The target is the Integrator complex subunit 1 R4 domain-containing protein from Caenorhabditis, possibly a single domain of it.

Target sequence: MTDIDERKTRGGSQQRFLPNDQQAINDPISKLIYEYERAQRFSDRDLLDLIRKVERNNPERVSKAPKFVCQLLTHKSAPIRKSAFATCLLILVHPQSPRQMLLDAYRLALCNSNYQVTQYALSLLPQFVDACPEEANNLIKFGSIARNRLPAPTTNVEMYLSKAFTKAVQ

Starting minibinder sequence: MRLSEEQRETLEGIIEAIERALQREKNDDLGWLLDQFIKNIEDIGFELSEEVKEAYKEIKSGDYSDEEAKELMKIILEELKEAKSQ

Here is the predicted structure of the unmutated complex.
């Protein structure tokens, strides 16, 4: 809610005044996300550095983090995907999070044409069910669809579904 | 129009996601969600009708209500279901 840094006094702090939408961006990490989204080209290294910065700096307080994270769940780079999924779960456990947005992005990651994305998303199904037990039956349905699409399902896939079922009945 | 086998397998999940979104009374950002559905459909190479493409331009301009966005989702859903059944 507030971005007060532990009684950092604001008595003399200046309000930022701008005539356009920059006045609405008050947290410094969201400003970096905004600049990234405006850029036409970015290196995967720069993007990895940014998503890791979000992950490690209270992502529930970063106003632009939910949409930023959502677009990265299906990224071709495994380190970027992994950091995005971890960040997604960190935001998701907070009651003020845009929960359905985060879950819809997760559902779409389970439907992704890149099987490595689908498989990684599926490996986290128990954690997503645990974070959102009210959605458990629907998330398990998406997990089952994902399992049925994978060309060579492993024993780990059945374990993830079994763990998710166990959490859903608790 | 005919879907490849890969398109069919991926489309089942996208169809389910749209159906669930249409059943919810509250969405966090319906325009954003529509953007994600369109992106995922285009990523598998499915071509949406010109009716959908023109209506989507209006949503991108910010002139669509939530009800109009849901109606576009219904049209998209029917196009996907029809294509899947062929």
């Amino acid at each position: 809610m507030t971005d007060i840094d532990e009684r950092k006094t604001r008595g003399g702090s200046q309000q930022r005044f701008l005539p356009n939408d920059q006045q609405a961006i008050n947290d410094p990490i969201s400003k970096l996300i905004y600049e990234y989204e405006r850029a036409q080209r970015f290196s995967d290294r720069d993007l990895l550095d940014l998503i890791r910065k979000v992950e490690r700096n209270n992502p529930e307080r970063v106003s632009k983090a939910p949409k930023f994270v959502c677009q990265l769940l299906t990224h071709k780079s495994a380190p970027i995907r992994k950091s995005a999924f971890a960040t997604c779960l960190l935001i998701l456990v907070h009651p003020q999070s845009p929960r359905q947005m985060l879950l819809d992005a997760y559902r779409l990651a389970l439907c992704n044409s890149n099987y490595q994305v689908t498989q990684y998303a599926l490996s986290l199904l128990p954690q997503f069910v645990d974070a959102c037990p009210e959605e458990a039956n629907n998330l398990i349905k998406f997990g089952s669809i994902a399992r049925n699409r994978l060309p060579a399902p492993t024993t780990n896939v059945e374990m993830y579904l079994s763990k998710a079922f166990t959490k859903a009945v608790q | 129009m005919r879907l490849s086998e890969e398109q069919r397998e991926t489309l089942e999940g996208i169809i389910e996601a749209i159906e669930r979104a249409l059943q919810r009374e509250k969405n966090d950002d319906l325009g954003w969600l529509l953007d994600q559905f369109i992106k995922n459909i285009e990523d598998i190479g499915f071509e949406l009708s010109e009716e959908v493409k023109e209506a989507y331009k209006e949503i991108k301009s910010g002139d669509y209500s939530d009800e109009e966005a849901k109606e576009l989702m219904k049209i998209i859903l029917e196009e996907l279901k029809e294509a899947k059944s062929q």

All structures and binding outcomes described here are computed predictions, and none comes from an experiment.

The first variant, A17L, is predicted to be severely damaging. Ala17, in the binder's first helix, rests against the target's Phe142, and leucine reaches further to Arg107 and Leu108. Meanwhile, binder Glu16 stops packing against target Lys141, and binder Arg24 loses hold of target Gln100. The extra bulk probably unsettles the neighboring contacts.

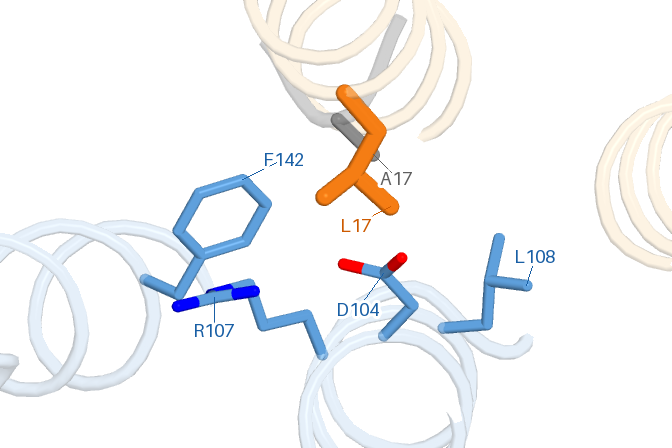
A17L is shown with the old side chain in gray, the new one in orange, and target Asp104, Arg107, Leu108 and Phe142 in blue. Throughout, dashed lines are the polar contacts of just the one model drawn; the text follows the consensus of the predictions, so the two can differ.

G13E also falls far behind the starting design in the prediction. Gly13, a turn earlier in the same helix, only grazes the target's Cys111, Phe142 and Ile145. With glutamate there, no reliable binding arrangement emerges. A plausible reading is that this close, largely nonpolar patch has no room for a long, charged side chain.

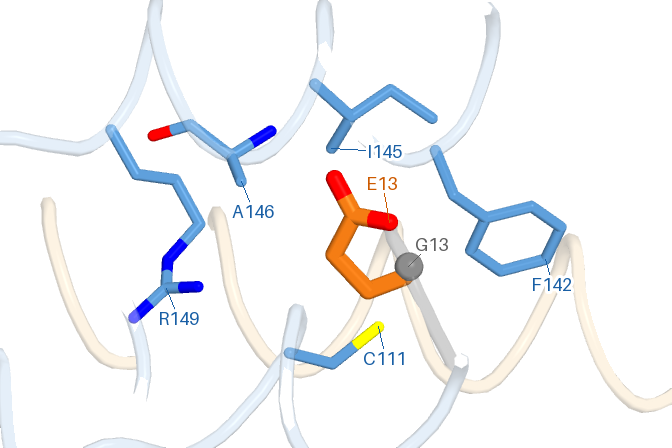
G13E is laid onto the earlier design's pose, near target Cys111, Phe142 and Ile145.

T10V is predicted to improve binding and becomes the incumbent. Thr10, in the first helix, lies against the target's Cys111, whereas valine contacts Ser113. The edit replaces a hydroxyl with a methyl at nearly constant size, which may suit a site where threonine has no hydrogen bond to the target.

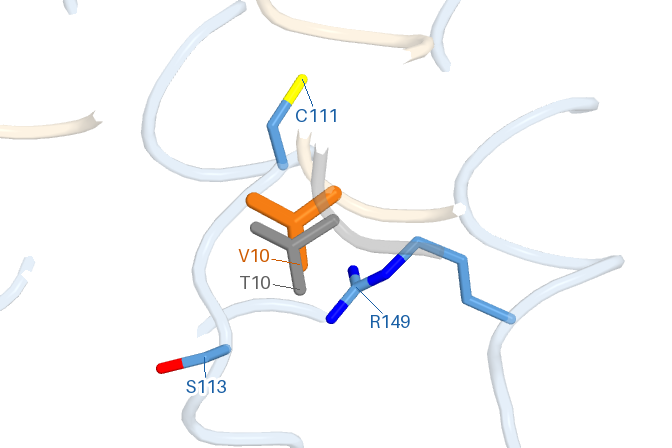
T10V is shown with target Cys111, Ser113 and Arg149.

With D63P, the design comes out behind the incumbent in the prediction. Position 63 lies in a binder loop, and neither aspartate nor proline makes lasting contact with the target, so the contacts do not explain the loss.

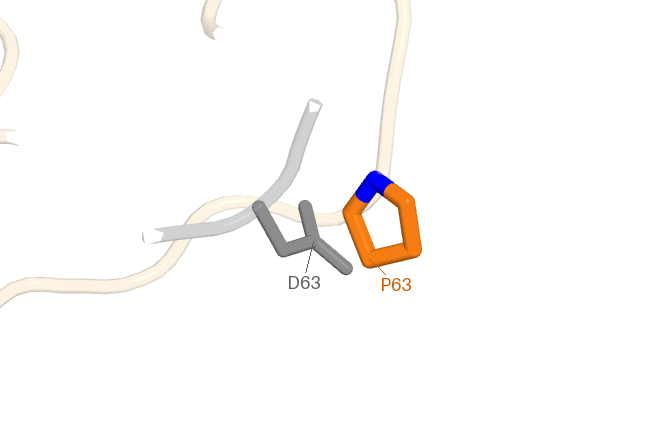
D63P is shown, with no target residue close enough to draw.

L33R is predicted to impair binding greatly. Leu33, in the binder's second helix, packs against the target's Asp104. Arginine forms a salt bridge with that aspartate and reaches Gln100, but binder Arg24 loses its own bridge to Asp104. Binder Asp28 also loses its hydrogen bond to the backbone of target Met101, and binder Val10 moves from target Ser113 to Cys111. The new charge pair seems to displace an existing one while sacrificing leucine's fit.

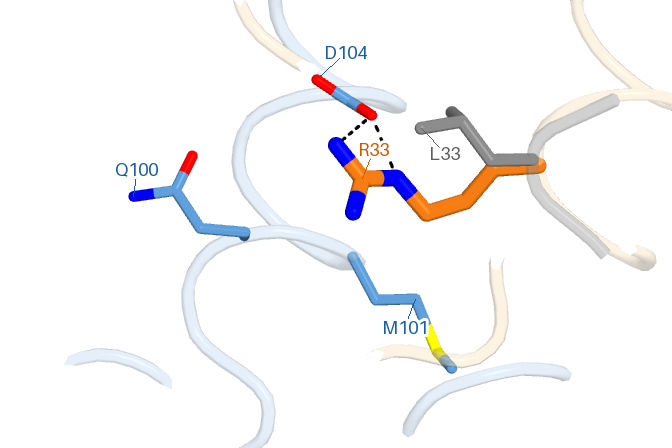
L33R is shown with target Gln100, Met101 and Asp104.

For E16F, the prediction is heavily damaging too. Glu16, in the first helix, lies along the target's Lys141 and Phe142 and forms a salt bridge with the lysine. Phenylalanine still touches both and adds Asn138, but cannot pair with the charge. Binder Arg20 loses its hydrogen bond to target Asn138, and binder Val10 leaves target Ser113, although binder Asp29 gains packing against target Lys67. Aromatic surface appears to be a poor substitute for these polar interactions.

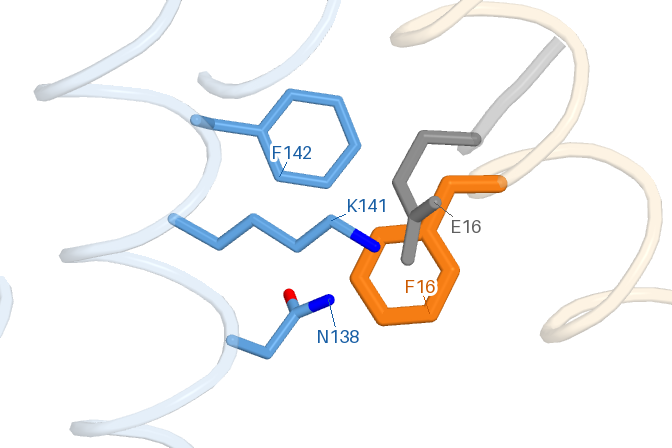
E16F is shown with target Asn138, Lys141 and Phe142.

R24E is predicted to be tolerated, with no clear gain, and is not kept. Arg24, in the loop after the first helix, packs against and hydrogen-bonds to the target's Gln100 and forms a salt bridge with Asp104, but sits near the like-charged Arg107. Glutamate retains only the Gln100 packing and meets a like charge of its own in target Glu135. Binder Arg20 trades its hydrogen bond to target Asn138 for packing against Arg107. Evidently the Asp104 bridge is dispensable, perhaps because repulsion offsets its benefit.

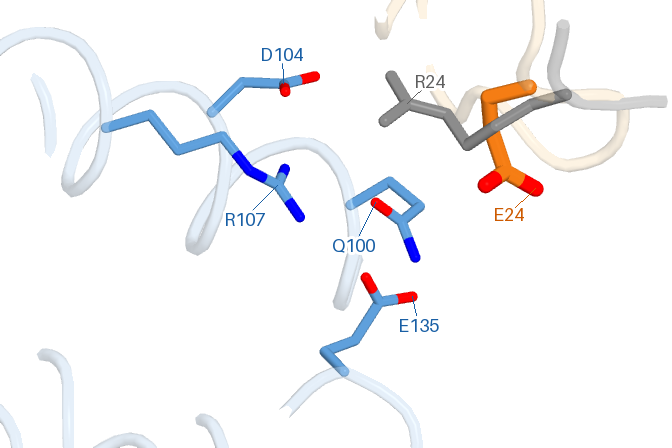
R24E is shown with target Gln100, Asp104, Arg107 and Glu135.

D28E comes out level in the prediction, so the incumbent stays. Asp28, in the same binder loop, touches the target's Pro98 and Met101 and hydrogen-bonds to the backbone of Gln100 and Met101. Glutamate keeps those bonds, adds the Arg99 backbone, and packs against Pro98 and Gln100. Either carboxylate seems able to cap the exposed amides at the start of this target helix.

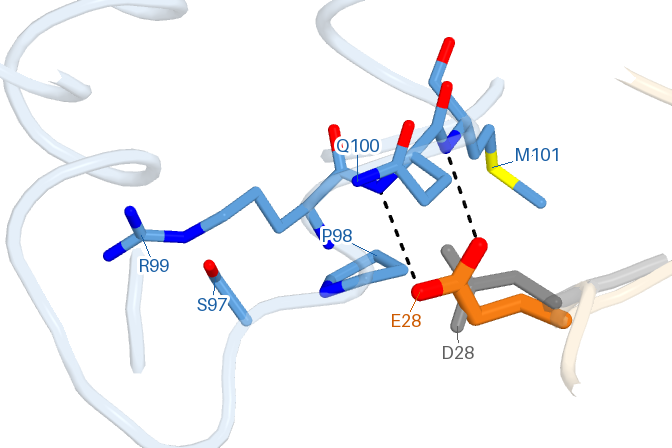
D28E is shown with target Pro98, Arg99, Gln100 and Met101, with the old binder laid onto the new pose.

E16K is predicted to impair binding severely. The variant yields no dependable pose, so its contacts cannot be read, but it puts a positive charge where glutamate pairs with the target's Lys141. Taken with E16F, this suggests that the negative charge at binder position 16 matters.

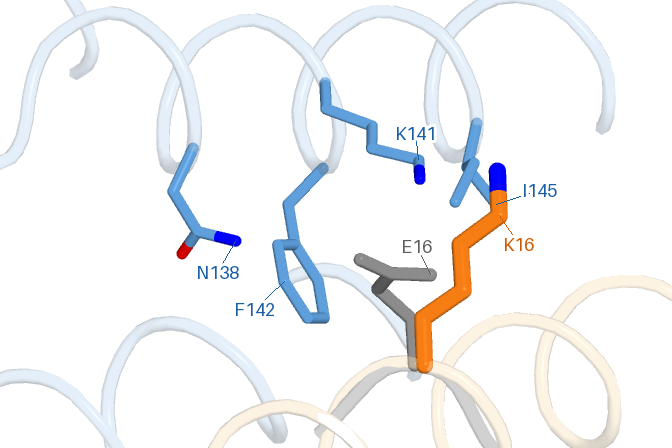
E16K is laid onto the earlier design's pose, near target Asn138, Lys141, Phe142 and Ile145.

E9W leaves predicted binding about where it is and is not carried forward. Glu9, early in the first helix, lies against the target's Arg149 without a steady salt bridge. Tryptophan preserves that contact and extends to Asn148, but the added surface brings no evident benefit.

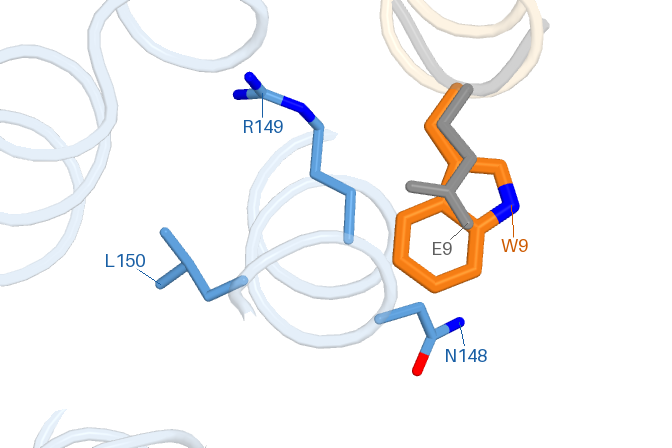
E9W is shown with target Asn148, Arg149 and Leu150.

In the prediction, R24W comes out far behind. No convincing pose is found once tryptophan replaces the arginine that engages the target's Gln100 and Asp104. Since glutamate is tolerated here, loss of the positive charge is an unlikely explanation by itself. A bulky, rigid ring more probably fits badly among these polar target residues.

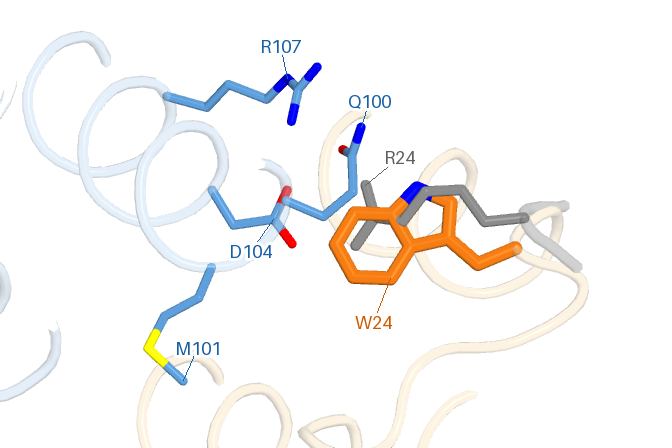
R24W is laid onto the earlier design's pose, near target Gln100, Met101, Asp104 and Arg107.

E9K is predicted to be advantageous, and it joins T10V in the new incumbent. Lysine lies against the target's Arg149 just as glutamate does. The contacts do not account for the gain, and simple charge pairing would suggest the opposite result. With tryptophan also tolerated, binder position 9 clearly has no need of an acid in these models.

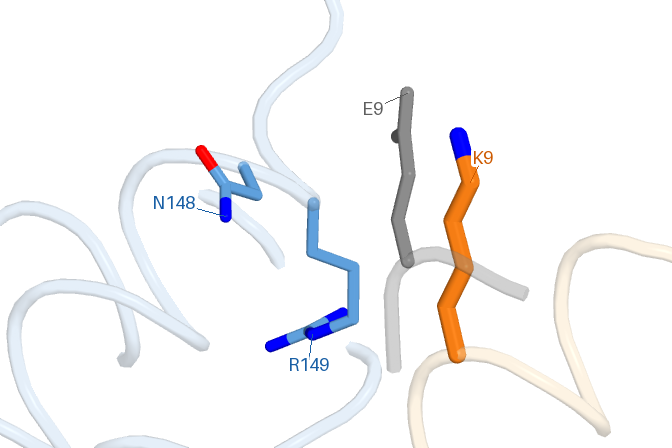
E9K is shown with target Asn148 and Arg149.

E6D is predicted to be neutral and is not adopted. Glu6, near the beginning of the first helix, hydrogen-bonds to the target's Tyr115 and forms a salt bridge with Arg149. Aspartate does both and also packs against the tyrosine, suggesting that either length of side chain delivers the carboxylate adequately.

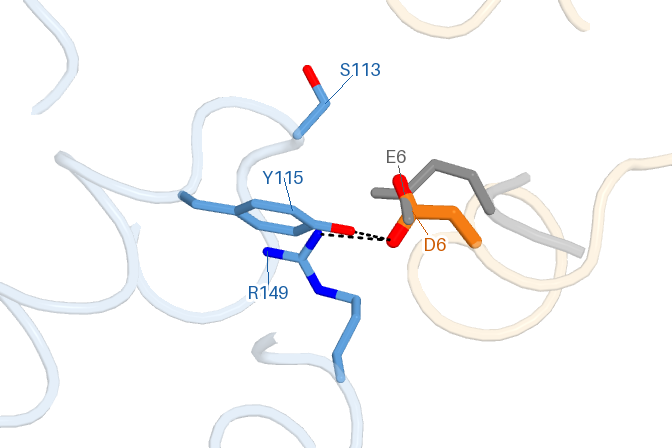
E6D is shown with target Ser113, Tyr115 and Arg149.

A17L, now made on the incumbent carrying E9K/T10V, is again predicted to be very damaging. Leucine once more extends beyond alanine's contact with target Phe142 to Arg107 and Leu108. This time binder Asp28 loses its contact with target Pro98 and its hydrogen bonds to the Gln100 and Met101 backbone. New packing of binder Asp29 against target Met101, and of binder Gln36 against target Leu108, does not compensate. Different contacts suffer in each background, which fits the idea that leucine is too large here.

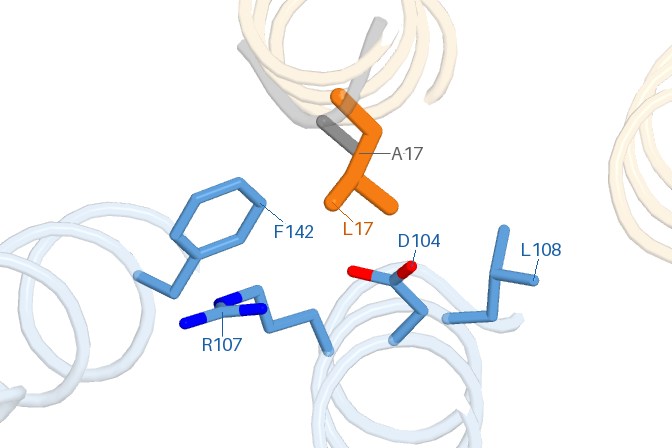
A17L is shown in the E9K/T10V background with target Asp104, Arg107, Leu108 and Phe142.

D63P, repeated on the same incumbent, is predicted to be tolerated but is not kept. Neither residue at this binder loop position engages the target. The earlier loss does not recur, so it is weak evidence against proline, and neither variant shows a benefit.

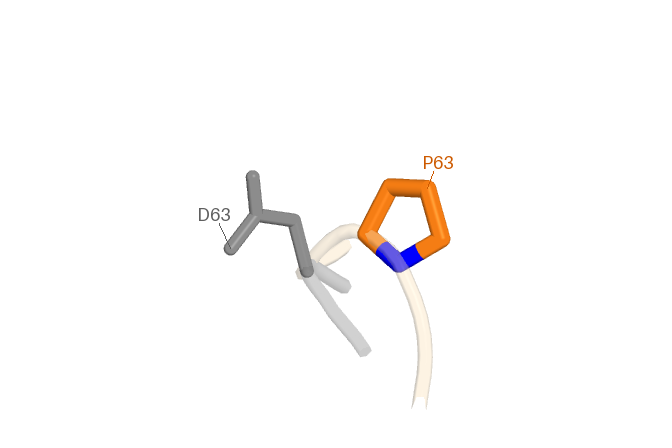
D63P is shown in the E9K/T10V background, with no target residue near enough to draw.

L30P comes out about even with the incumbent in the prediction and is set aside. Neither leucine nor proline holds a target contact at this position, which opens the second helix, where proline is often accommodated. The pose nevertheless shifts. The backbones of binder Lys26 and Asp28 gain hydrogen bonds to target Gln100, and binder Arg20 packs against target Arg107. In exchange, hydrogen bonds from binder Arg20 to target Asn138 and from binder Arg24 to target Gln100 disappear, as does binder Asp28's contact with target Pro98. These changes appear to balance.

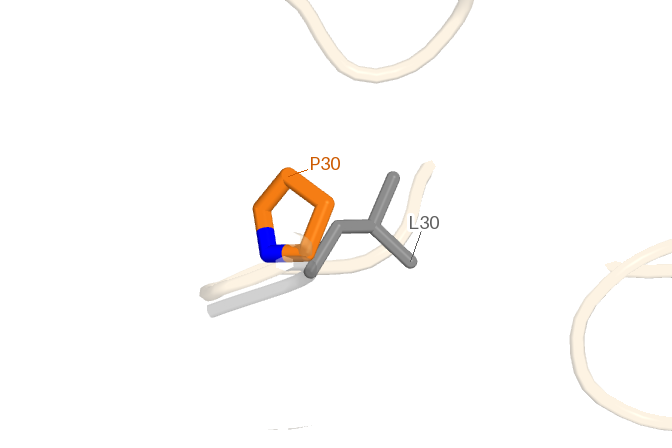
L30P is shown, with no target residue within drawing range.

R2P makes no appreciable difference to predicted binding, and the incumbent stands. The position is in the binder's N-terminal loop, where neither arginine nor proline has a lasting partner on the target.

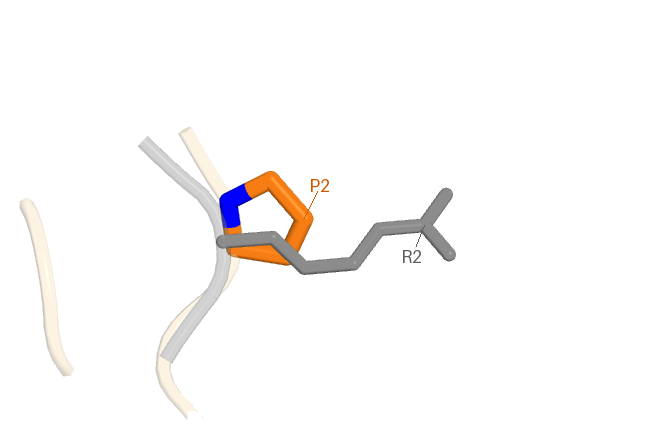
R2P is shown without target residues, as none is close enough.

A21V is predicted to impair binding and is not retained. Ala21, late in the first helix, makes no persistent target contact, and valine only brushes the target's Asp104. So faint a contact explains little, although valine's branched side chain may crowd the site and is less favorable in a helix than alanine.

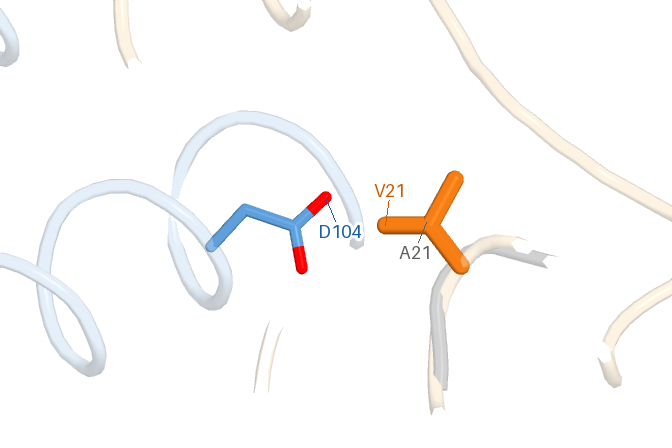
A21V is shown with target Asp104.

The best design overall is the starting sequence with E9K/T10V. It comes out far ahead of the start in the prediction, and its interface is modelled with confidence.

Final sequence: MRLSEEQRKVLEGIIEAIERALQREKNDDLGWLLDQFIKNIEDIGFELSEEVKEAYKEIKSGDYSDEEAKELMKIILEELKEAKSQ

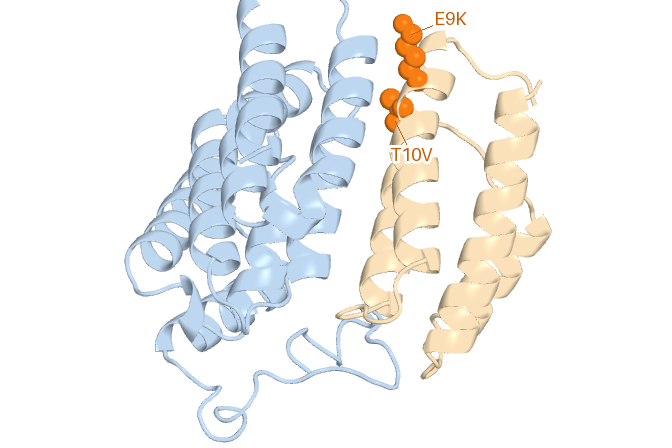
The final complex is shown with the target in pale blue, the binder in pale orange, and the edited Lys9 and Val10 side chains as orange spheres.

Against this target, the predictions favor a first helix that stays small at Gly13 and Ala17, facing target Phe142, and at Ala21. They favor an acid at binder position 16 for target Lys141, valine at 10 against target Ser113 and Arg149, and, for unexplained reasons, lysine at 9. Either acid serves at binder position 6, facing target Tyr115 and Arg149, and at 28, facing the backbone of target Arg99 to Met101. Binder position 24 accepts a flexible polar side chain of either charge, while 33 does much better with leucine than arginine.

Other modelled contacts are never edited, so their individual worth is unknown. Binder Glu12 meets target Ile145, binder Arg20 engages target Glu135 and Asn138, and binder Asp29 pairs with target Lys67. Binder Trp32 lies against target Lys67, Cys70 and Met101, and binder Phe37 and Asn40 flank target Leu108.

The predictions argue against extra bulk at binder positions 13, 17 and 21, removing or reversing the charge at 16, tryptophan at 24, and an arginine at 33 competing for target Asp104. Prolines away from the interface offer no predicted gain, and added contacts are no guarantee of one, especially when they displace those already in place.